Client: The target is a bacterial transposase IS200-like domain-containing protein.

Target sequence: MSLHSYTKLWTHIIWETLNREKLLNEKAAKTISEYLFNYSKEKNIFMKINYVNPEHVHALIDQPTNLSMEDIVKLFKGSSSHFINQERIIQGKFSWGRGYAAFSVSESQLEKVVEYIKNQKEHHRLKSYTGEYELFMKKYGLGDLIKPALTEGGAETLEVGT

Starting minibinder: NEEKELAEIEFYFDILEFLAVISKNPPVIKKLAALLVAAERAFEEGDHDEMRRLMAEFRELFKKNFGSEIRVDPDNFTQ

Predicted complex (target, then binder):
Amino acid sequence: MSLHSYTKLWTHIIWETLNREKLLNEKAAKTISEYLFNYSKEKNIFMKINYVNPEHVHALIDQPTNLSMEDIVKLFKGSSSHFINQERIIQGKFSWGRGYAAFSVSESQLEKVVEYIKNQKEHHRLKSYTGEYELFMKKYGLGDLIKPALTEGGAETLEVGT
Amino acid sequence: NEEKELAEIEFYFDILEFLAVISKNPPVIKKLAALLVAAERAFEEGDHDEMRRLMAEFRELFKKNFGSEIRVDPDNFTQ
């Protein structure tokens, strides 16, 4: 990184376990989250926050100018998979999936993205229930795609439910 | 392979949820969400041919609108 350059490139990265297998219990997820955070420091990649779910990871970083996104993802996946296997964090052999998604995040959206990552456990709990489609659609302003027929889990008046 | 197909659907749900949070192209996200939900329902009902048809349509629309801005490695989800 050059002392004569300034960048702020907030990037949200998502990747998953091989075949999206739910391998990471709460203890494993916490250990891996701490590992990723510490590893990012060792590599001079500022990590604002991460959250490790049983089957996928969210990380929000300030992308450095000397590494491509591909390089960064390979570093995080390679180092953490080695750590997971070497320390036997789970039973059996662990692998990440090949894919990732990466999104630019504007400064004005930063707080909203951080809150989204902090609340990952709550989001997944809602997503796995009947009516997940309706809750997802309403929460993000997509409610006009909801069918007018019979609705499960609370009907069309359930929105907030309050 | 049904496990990989379901994994792909669920991963794209995570992606669309995030895109909705940051309000990235809401009309396209609505179309994509409808396709993805329909694909998941087809999978749950055992209509795997319909699920695959819907996912093919989803991938095409997603690539058209986000393929230059968002990197998703399709090799994890296809042959």
């Amino acid at each position: 990184m050059s002392l004569h350059s300034y960048t702020k490139l907030w990037t949200h990265i998502i990747w998953e376990t091989l075949n999206r297998e739910k391998l990471l219990n709460e203890k494993a997820a916490k250990t891996i989250s701490e590992y990723l955070f510490n590893y990012s420091k060792e590599k001079n990649i500022f990590m604002k926050i991460n959250y490790v779910n049983p089957e996928h990871v969210h990380a929000l970083i300030d992308q450095p100018t000397n590494l491509s996104m591909e390089d960064i993802v390979k570093l995080f996946k390679g180092s953490s998979s080695h750590f997971i296997n070497q320390e036997r964090i789970i039973q059996g052999k662990f692998s990440w999936g090949r894919g990732y998604a990466a999104f630019s995040v504007s400064e004005s959206q930063l707080e909203k993205v951080v809150e989204y990552i902090k609340n990952q456990k709550e989001h997944h709990r809602l997503k796995s229930y009947t009516g997940e489609y309706e809750l997802f659609m309403k929460k993000y302003g997509l409610g006009d795609l909801i069918k007018p027929a019979l609705t499960e889990g609370g009907a069309e008046t359930l929105e907030v439910g309050t | 392979n049904e496990e990989k197909e379901l994994a792909e659907i669920e991963f794209y749900f995570d992606i669309l949820e995030f895109l909705a949070v940051i309000s990235k192209n809401p009309p396209v996200i609505k179309k994509l969400a409808a396709l993805l939900v329909a694909a998941e329902r087809a999978f749950e009902e055992g209509d795997h041919d319909e699920m695959r048809r819907l996912m093919a349509e989803f991938r095409e629309l997603f690539k058209k609108n986000f393929g230059s801005e968002i990197r998703v490695d399709p090799d994890n989800f296809t042959q």

Every structure and outcome here comes from computation, with nothing measured.

How does the mutant A33L/E69I/R71K fare?

Consultant: It is superior by the score and becomes the current lead. In binder helix 2, Ala33 touches target Met137, while Leu33 also reaches target Phe136, Leu142 and Leu145, plausibly filling that hydrophobic patch better. Binder position 69 in helix 3 stays peripheral, and loop position 71 leaves target Tyr100. The binder also repositions, and no single edit can take the credit.

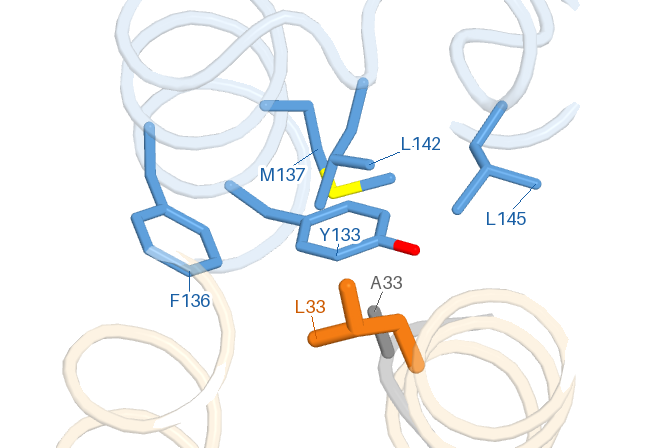
A33L, with the old side chain gray, the new one orange, and target Tyr133, Phe136, Met137, Leu142 and Leu145 blue. These views use one predicted model apiece and draw its polar contacts as dashes; a bond that most other predictions lack is treated as absent in the text.

Client: What does I9L/E10G/R41K do?

Consultant: It is predicted to be harmless but no improvement, so the current lead stays. In binder helix 1, Leu9 gains contact with target Tyr129, while Gly10 gives up a salt bridge to target Arg20. Binder position 41 in helix 2 loses target Leu150. The gains and losses may cancel.

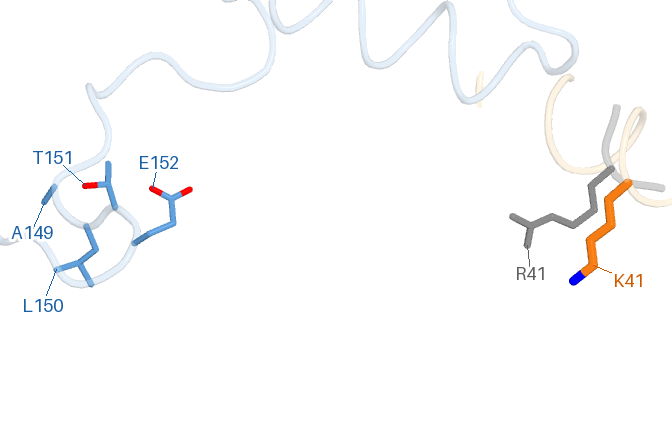
R41K, with target Ala149, Leu150, Thr151 and Glu152.

Client: And N1D/F18A/I70L?

Consultant: Predicted binding is stronger, and all three edits carry forward. Binder Phe18 in helix 1 lies against target His12, Phe103, Val113 and Tyr116, of which alanine keeps only Phe103. Removing the ring may let the helix settle differently, since the binder moves and its Val21 reaches target Val113. In the binder's loops, Leu70 rests on target Tyr100 and Asp1 stays off the interface.

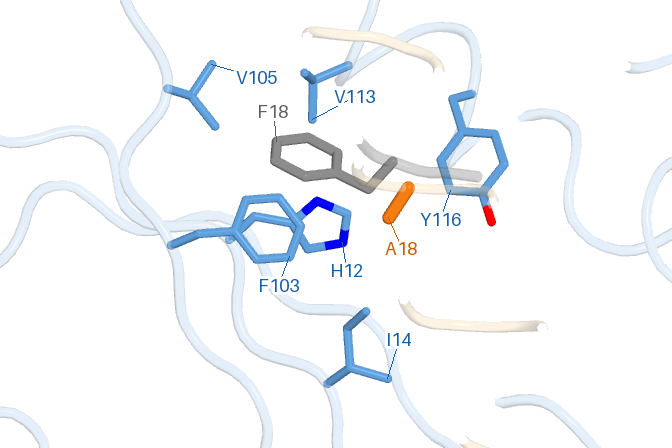
F18A, with target His12, Phe103, Val113 and Tyr116.

Client: What about E10D/P26K/V72I?

Consultant: This mutant is inferior by the score and is dropped. Binder Asp10 forms its salt bridge with target Arg125 instead of Arg20. Binder Lys26 in helix 2 meets target Leu142, and loop residue Ile72 meets target Val73, Lys74 and Tyr100. These added contacts do not explain the decline, though the binder's placement also changes.

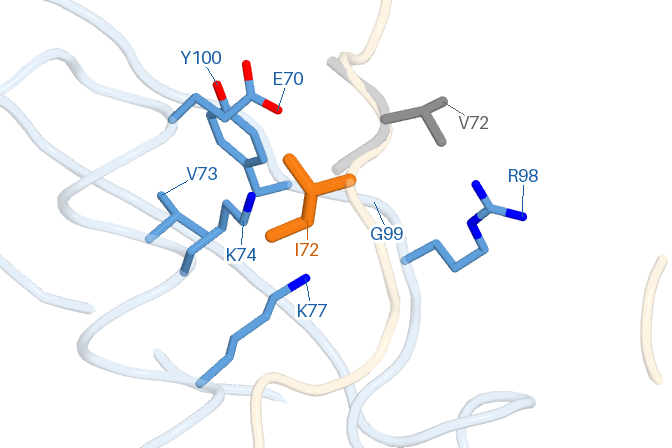
V72I, with target Val73, Lys74, Arg98 and Tyr100.

Client: How does V21K/K30Y/A34V compare?

Consultant: Predicted binding is far weaker, so the current lead stands. The mutant cannot be placed reliably on the target, leaving only the old contacts as clues. Binder Val21 in helix 1 nestles among target Lys112, Val113, Tyr116 and Tyr140, where a long, charged lysine probably fits poorly. In binder helix 2, tyrosine cannot reproduce Lys30's salt bridge to target Asp144, and Ala34 only grazes target Leu145.

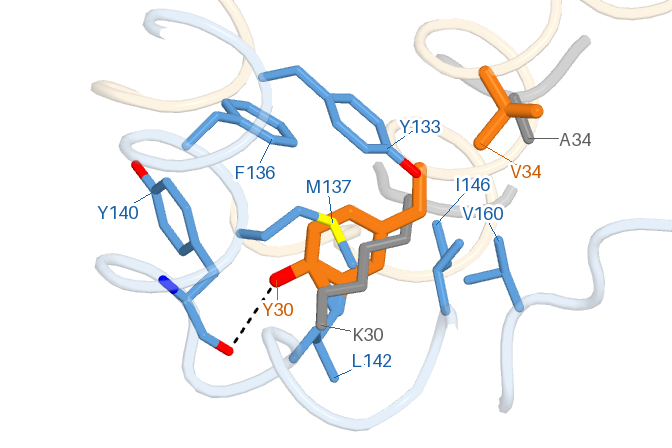
K30Y/A34V, with target Phe136, Met137, Tyr140 and Leu142.

Client: What happens with A18N/P74N?

Consultant: The pair is predicted to be very harmful and is not kept. Binder Asn18 gains a hydrogen bond to target His12, but the binder moves, its Phe11 losing target Trp15 and its Leu70 losing target Tyr100. Binder loop position 74 has no lasting contact either way. Burying an amide may cost more than the bond repays, or losing proline may loosen the loop.

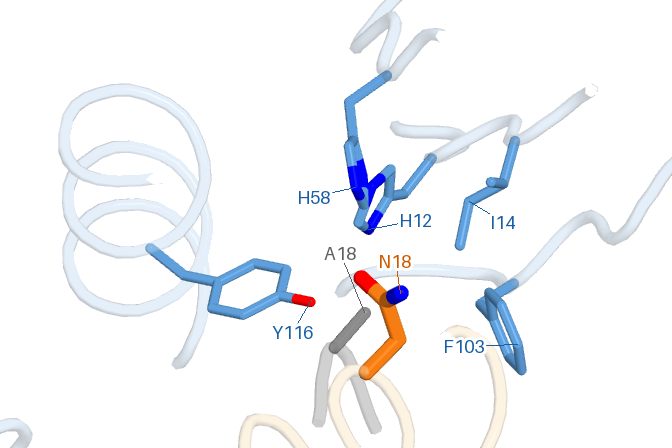
A18N, with target His12, Ile14 and Phe103.

Client: And K30E alone?

Consultant: It is predicted to diminish binding, so lysine stays. Binder Lys30 lies along target Leu142 and Leu145 and pairs with target Asp144, whereas glutamate holds none of these contacts. Its shorter chain probably covers the leucines less well, and its negative charge would be expected to repel the aspartate.

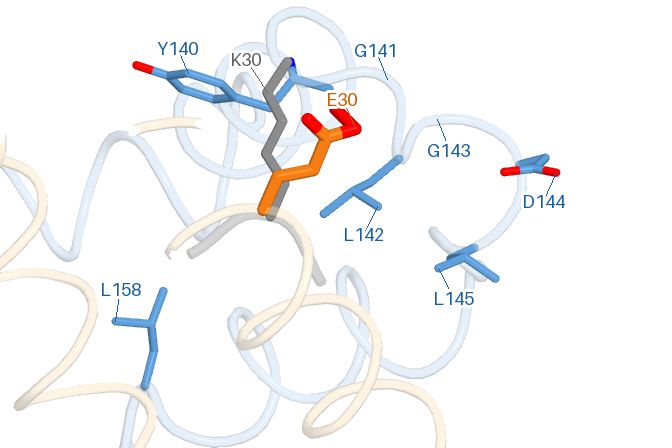
K30E, with target Leu142, Asp144 and Leu145.

Client: What comes of A18S/E40K?

Consultant: It is predicted to boost binding and becomes the current lead. Binder Ser18, still small, keeps alanine's contact with target Phe103, while position 40 in helix 2 stays off the interface. Binder Glu17 gains a salt bridge to target Lys127 as binder Glu10 loses its bridge to target Arg20. The contacts offer no clear reason for the gain.

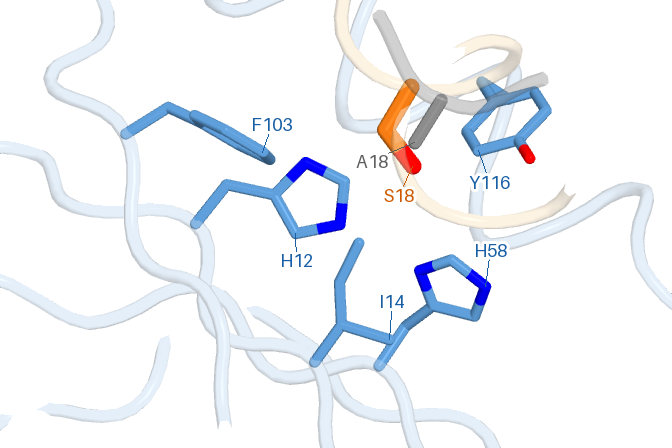
A18S, with target His12, Phe103 and Tyr116.

Client: How about F11A/F77L?

Consultant: It is far inferior by the score and is discarded. Binder Phe11 in helix 1 spreads its ring across target Ile14, Trp15, Glu16 and Tyr100, whereas alanine merely brushes Glu16 and Arg20. Binder loop position 77 also loses target Lys74 and Gly78, and the binder shifts. The missing aromatic packing is a likely cause, though both edits may contribute.

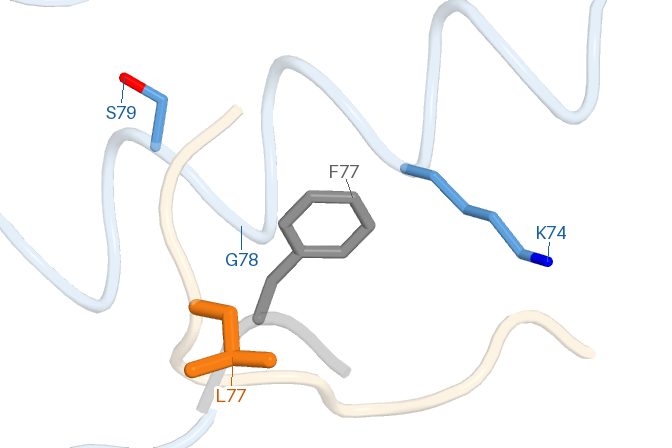
F77L, with target Lys74, Gly78 and Ser79.

Client: What is the effect of P26I/V37G/V72D?

Consultant: Predicted binding is much weaker, leaving the current lead in place. Binder Val72 rests against target Lys74 and Tyr100, and aspartate loses both. Binder positions 26 and 37 have no stable contact before or after, but glycine could destabilize helix 2. In the altered arrangement, binder Glu17 also leaves target Phe136.

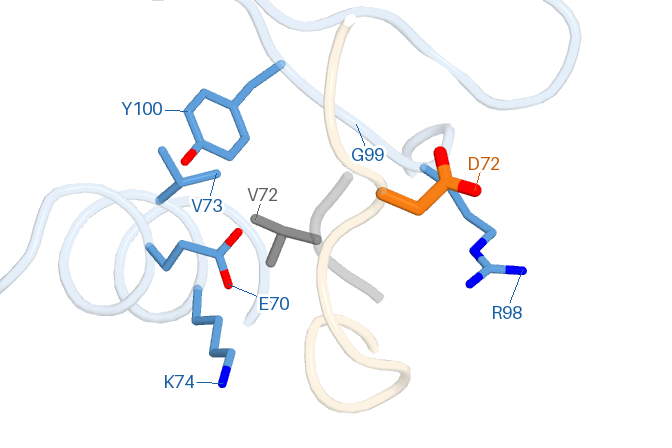
V72D, with target Glu70, Lys74 and Tyr100.

Client: And E10P/V37E/L70F?

Consultant: These edits are predicted to diminish binding sharply, and none is kept. Binder Glu37 gains a hydrogen bond to target Tyr133, but binder Phe70 loses leucine's packing and backbone hydrogen bond with target Tyr100. Binder Pro10 still touches target Arg20, yet proline may distort helix 1. The binder moves, and its Glu17 no longer pairs with target Lys127.

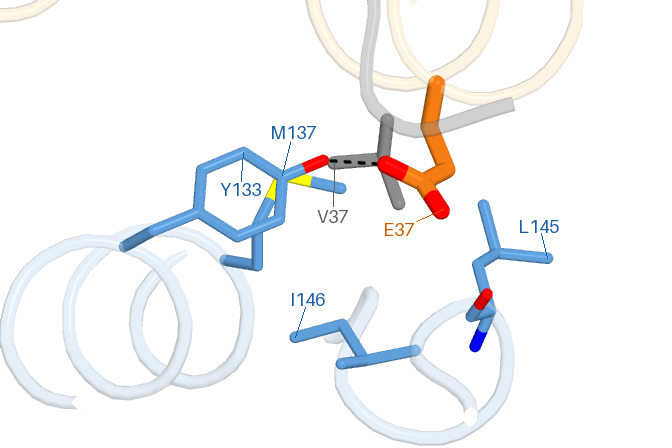
V37E, with target Tyr133 and Met137.

Client: Where does L33V/F77L land?

Consultant: It is inferior by the score, so both edits are set aside. Binder Leu33 touches target Met137 and Leu142, while valine, in a shifted complex, touches Phe136 and Met137. Binder Leu77 again loses target Lys74 and Gly78. Valine's shorter reach and poorer fit to helices may matter, but its effect cannot be separated from the loop edit.

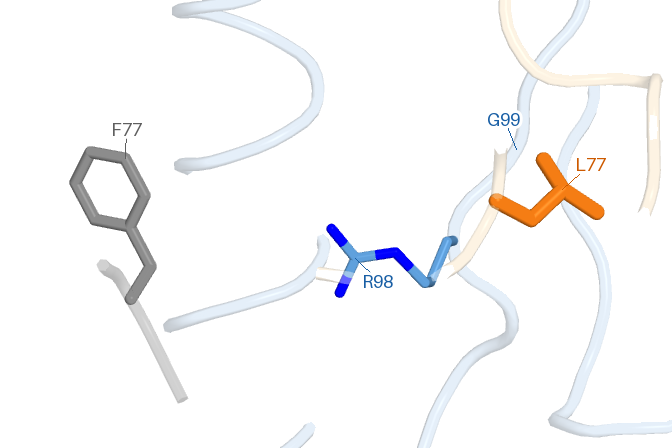
F77L, with the old binder overlaid on the new pose beside target Arg98 and Gly99.

Client: What about S18A/F43I/F62L?

Consultant: The combination is predicted to be helpful and becomes the current lead. Binder Ala18 keeps target Phe103, and positions 43 and 62, in helices 2 and 3, remain outside the interface. The binder resettles, its Ile29 meeting target Phe136 and its Ile69 forming a backbone hydrogen bond with target Ser104. Repacking within the binder could be responsible.

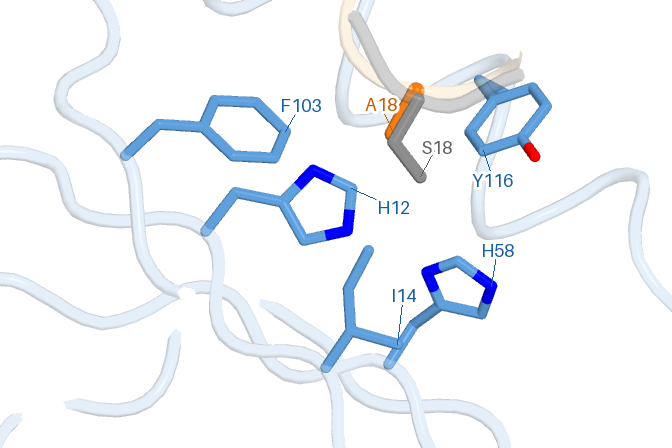
S18A, with target His12, Phe103 and Tyr116.

Client: How does S68P do?

Consultant: Predicted binding is stronger, and the edit carries forward. Neither serine nor proline at this helix 3 position holds onto the target. Neighboring binder Ile69 gains packing against target Phe103 and Ser104, although the following loop loses contacts with target Tyr100 and Phe103. Proline may help indirectly by restricting the backbone beside Ile69.

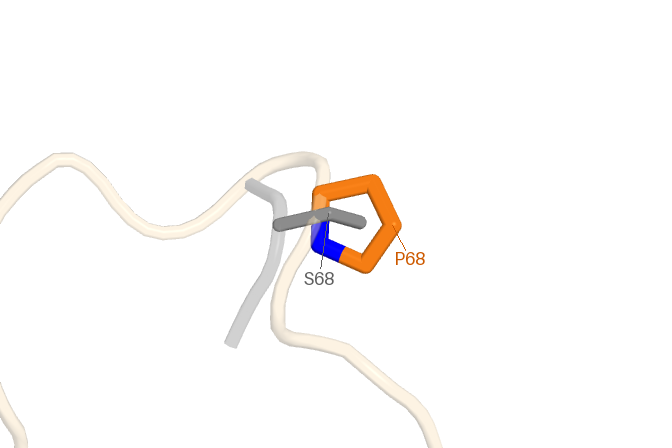
S68P, with no target residue near enough to be drawn.

Client: And F11K/Q79D?

Consultant: This mutant is predicted to be harmful and is not adopted. Binder Lys11 makes a salt bridge with target Glu16 but gives up the ring's contacts with target Ile14, Trp15 and Tyr100. At the binder's tail, Asp79 hydrogen bonds to the backbone of target Arg98 and Gly99. The new polar contacts apparently fail to replace the aromatic packing.

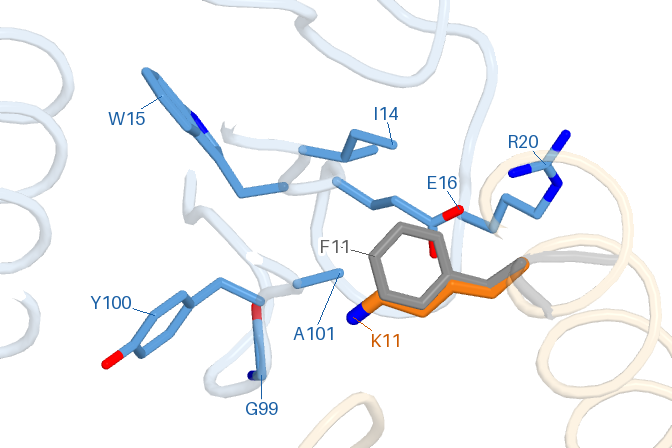
F11K, with target Ile14, Trp15, Glu16 and Tyr100.

Client: Which design is best overall?

Consultant: The current lead, carrying N1D/F18A/A33L/E40K/F43I/F62L/S68P/E69I/I70L/R71K. It is far superior to the start by the score, and its interface is confidently predicted.

Final sequence: DEEKELAEIEFYFDILEALAVISKNPPVIKKLLALLVAAKRAIEEGDHDEMRRLMAEFRELLKKNFGPILKVDPDNFTQ

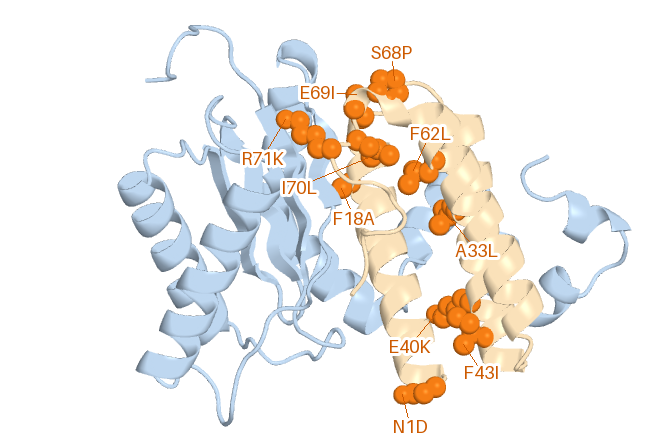
The final complex, with the target pale blue, the binder pale orange, and side chains that differ from the start as orange spheres.

Client: What does this target want from a binder?

Consultant: Along binder helix 1, the predictions favor aromatic Phe11 against target Ile14, Trp15 and Tyr100, a small alanine or serine at 18 beside target Phe103, and compact, nonpolar Val21 against target Val113 and Tyr116. Acidic residues complete that face, with binder Glu10 and Asp14 pairing with target Arg20, and binder Glu17 with target Lys127, though the Glu10 bridge appears dispensable.

In binder helix 2, they favor hydrophobic Ile29 and Leu33, plus the long Lys30, over the patch formed by target Phe136, Met137, Tyr140 and Leu142. Further along, they favor binder Pro68, nonpolar Val72, and backbone hydrogen bonds from binder Ile69, Lys71 and Phe77 to target Ser104, Ala102 and Tyr100, respectively.

They disfavor glutamate at binder position 30. Less certainly, because these edits come in combinations, they also disfavor losing the ring at 11 or 77, asparagine at 18, lysine at 21, aspartate at 72, proline at 10, and glycine or glutamate at 37.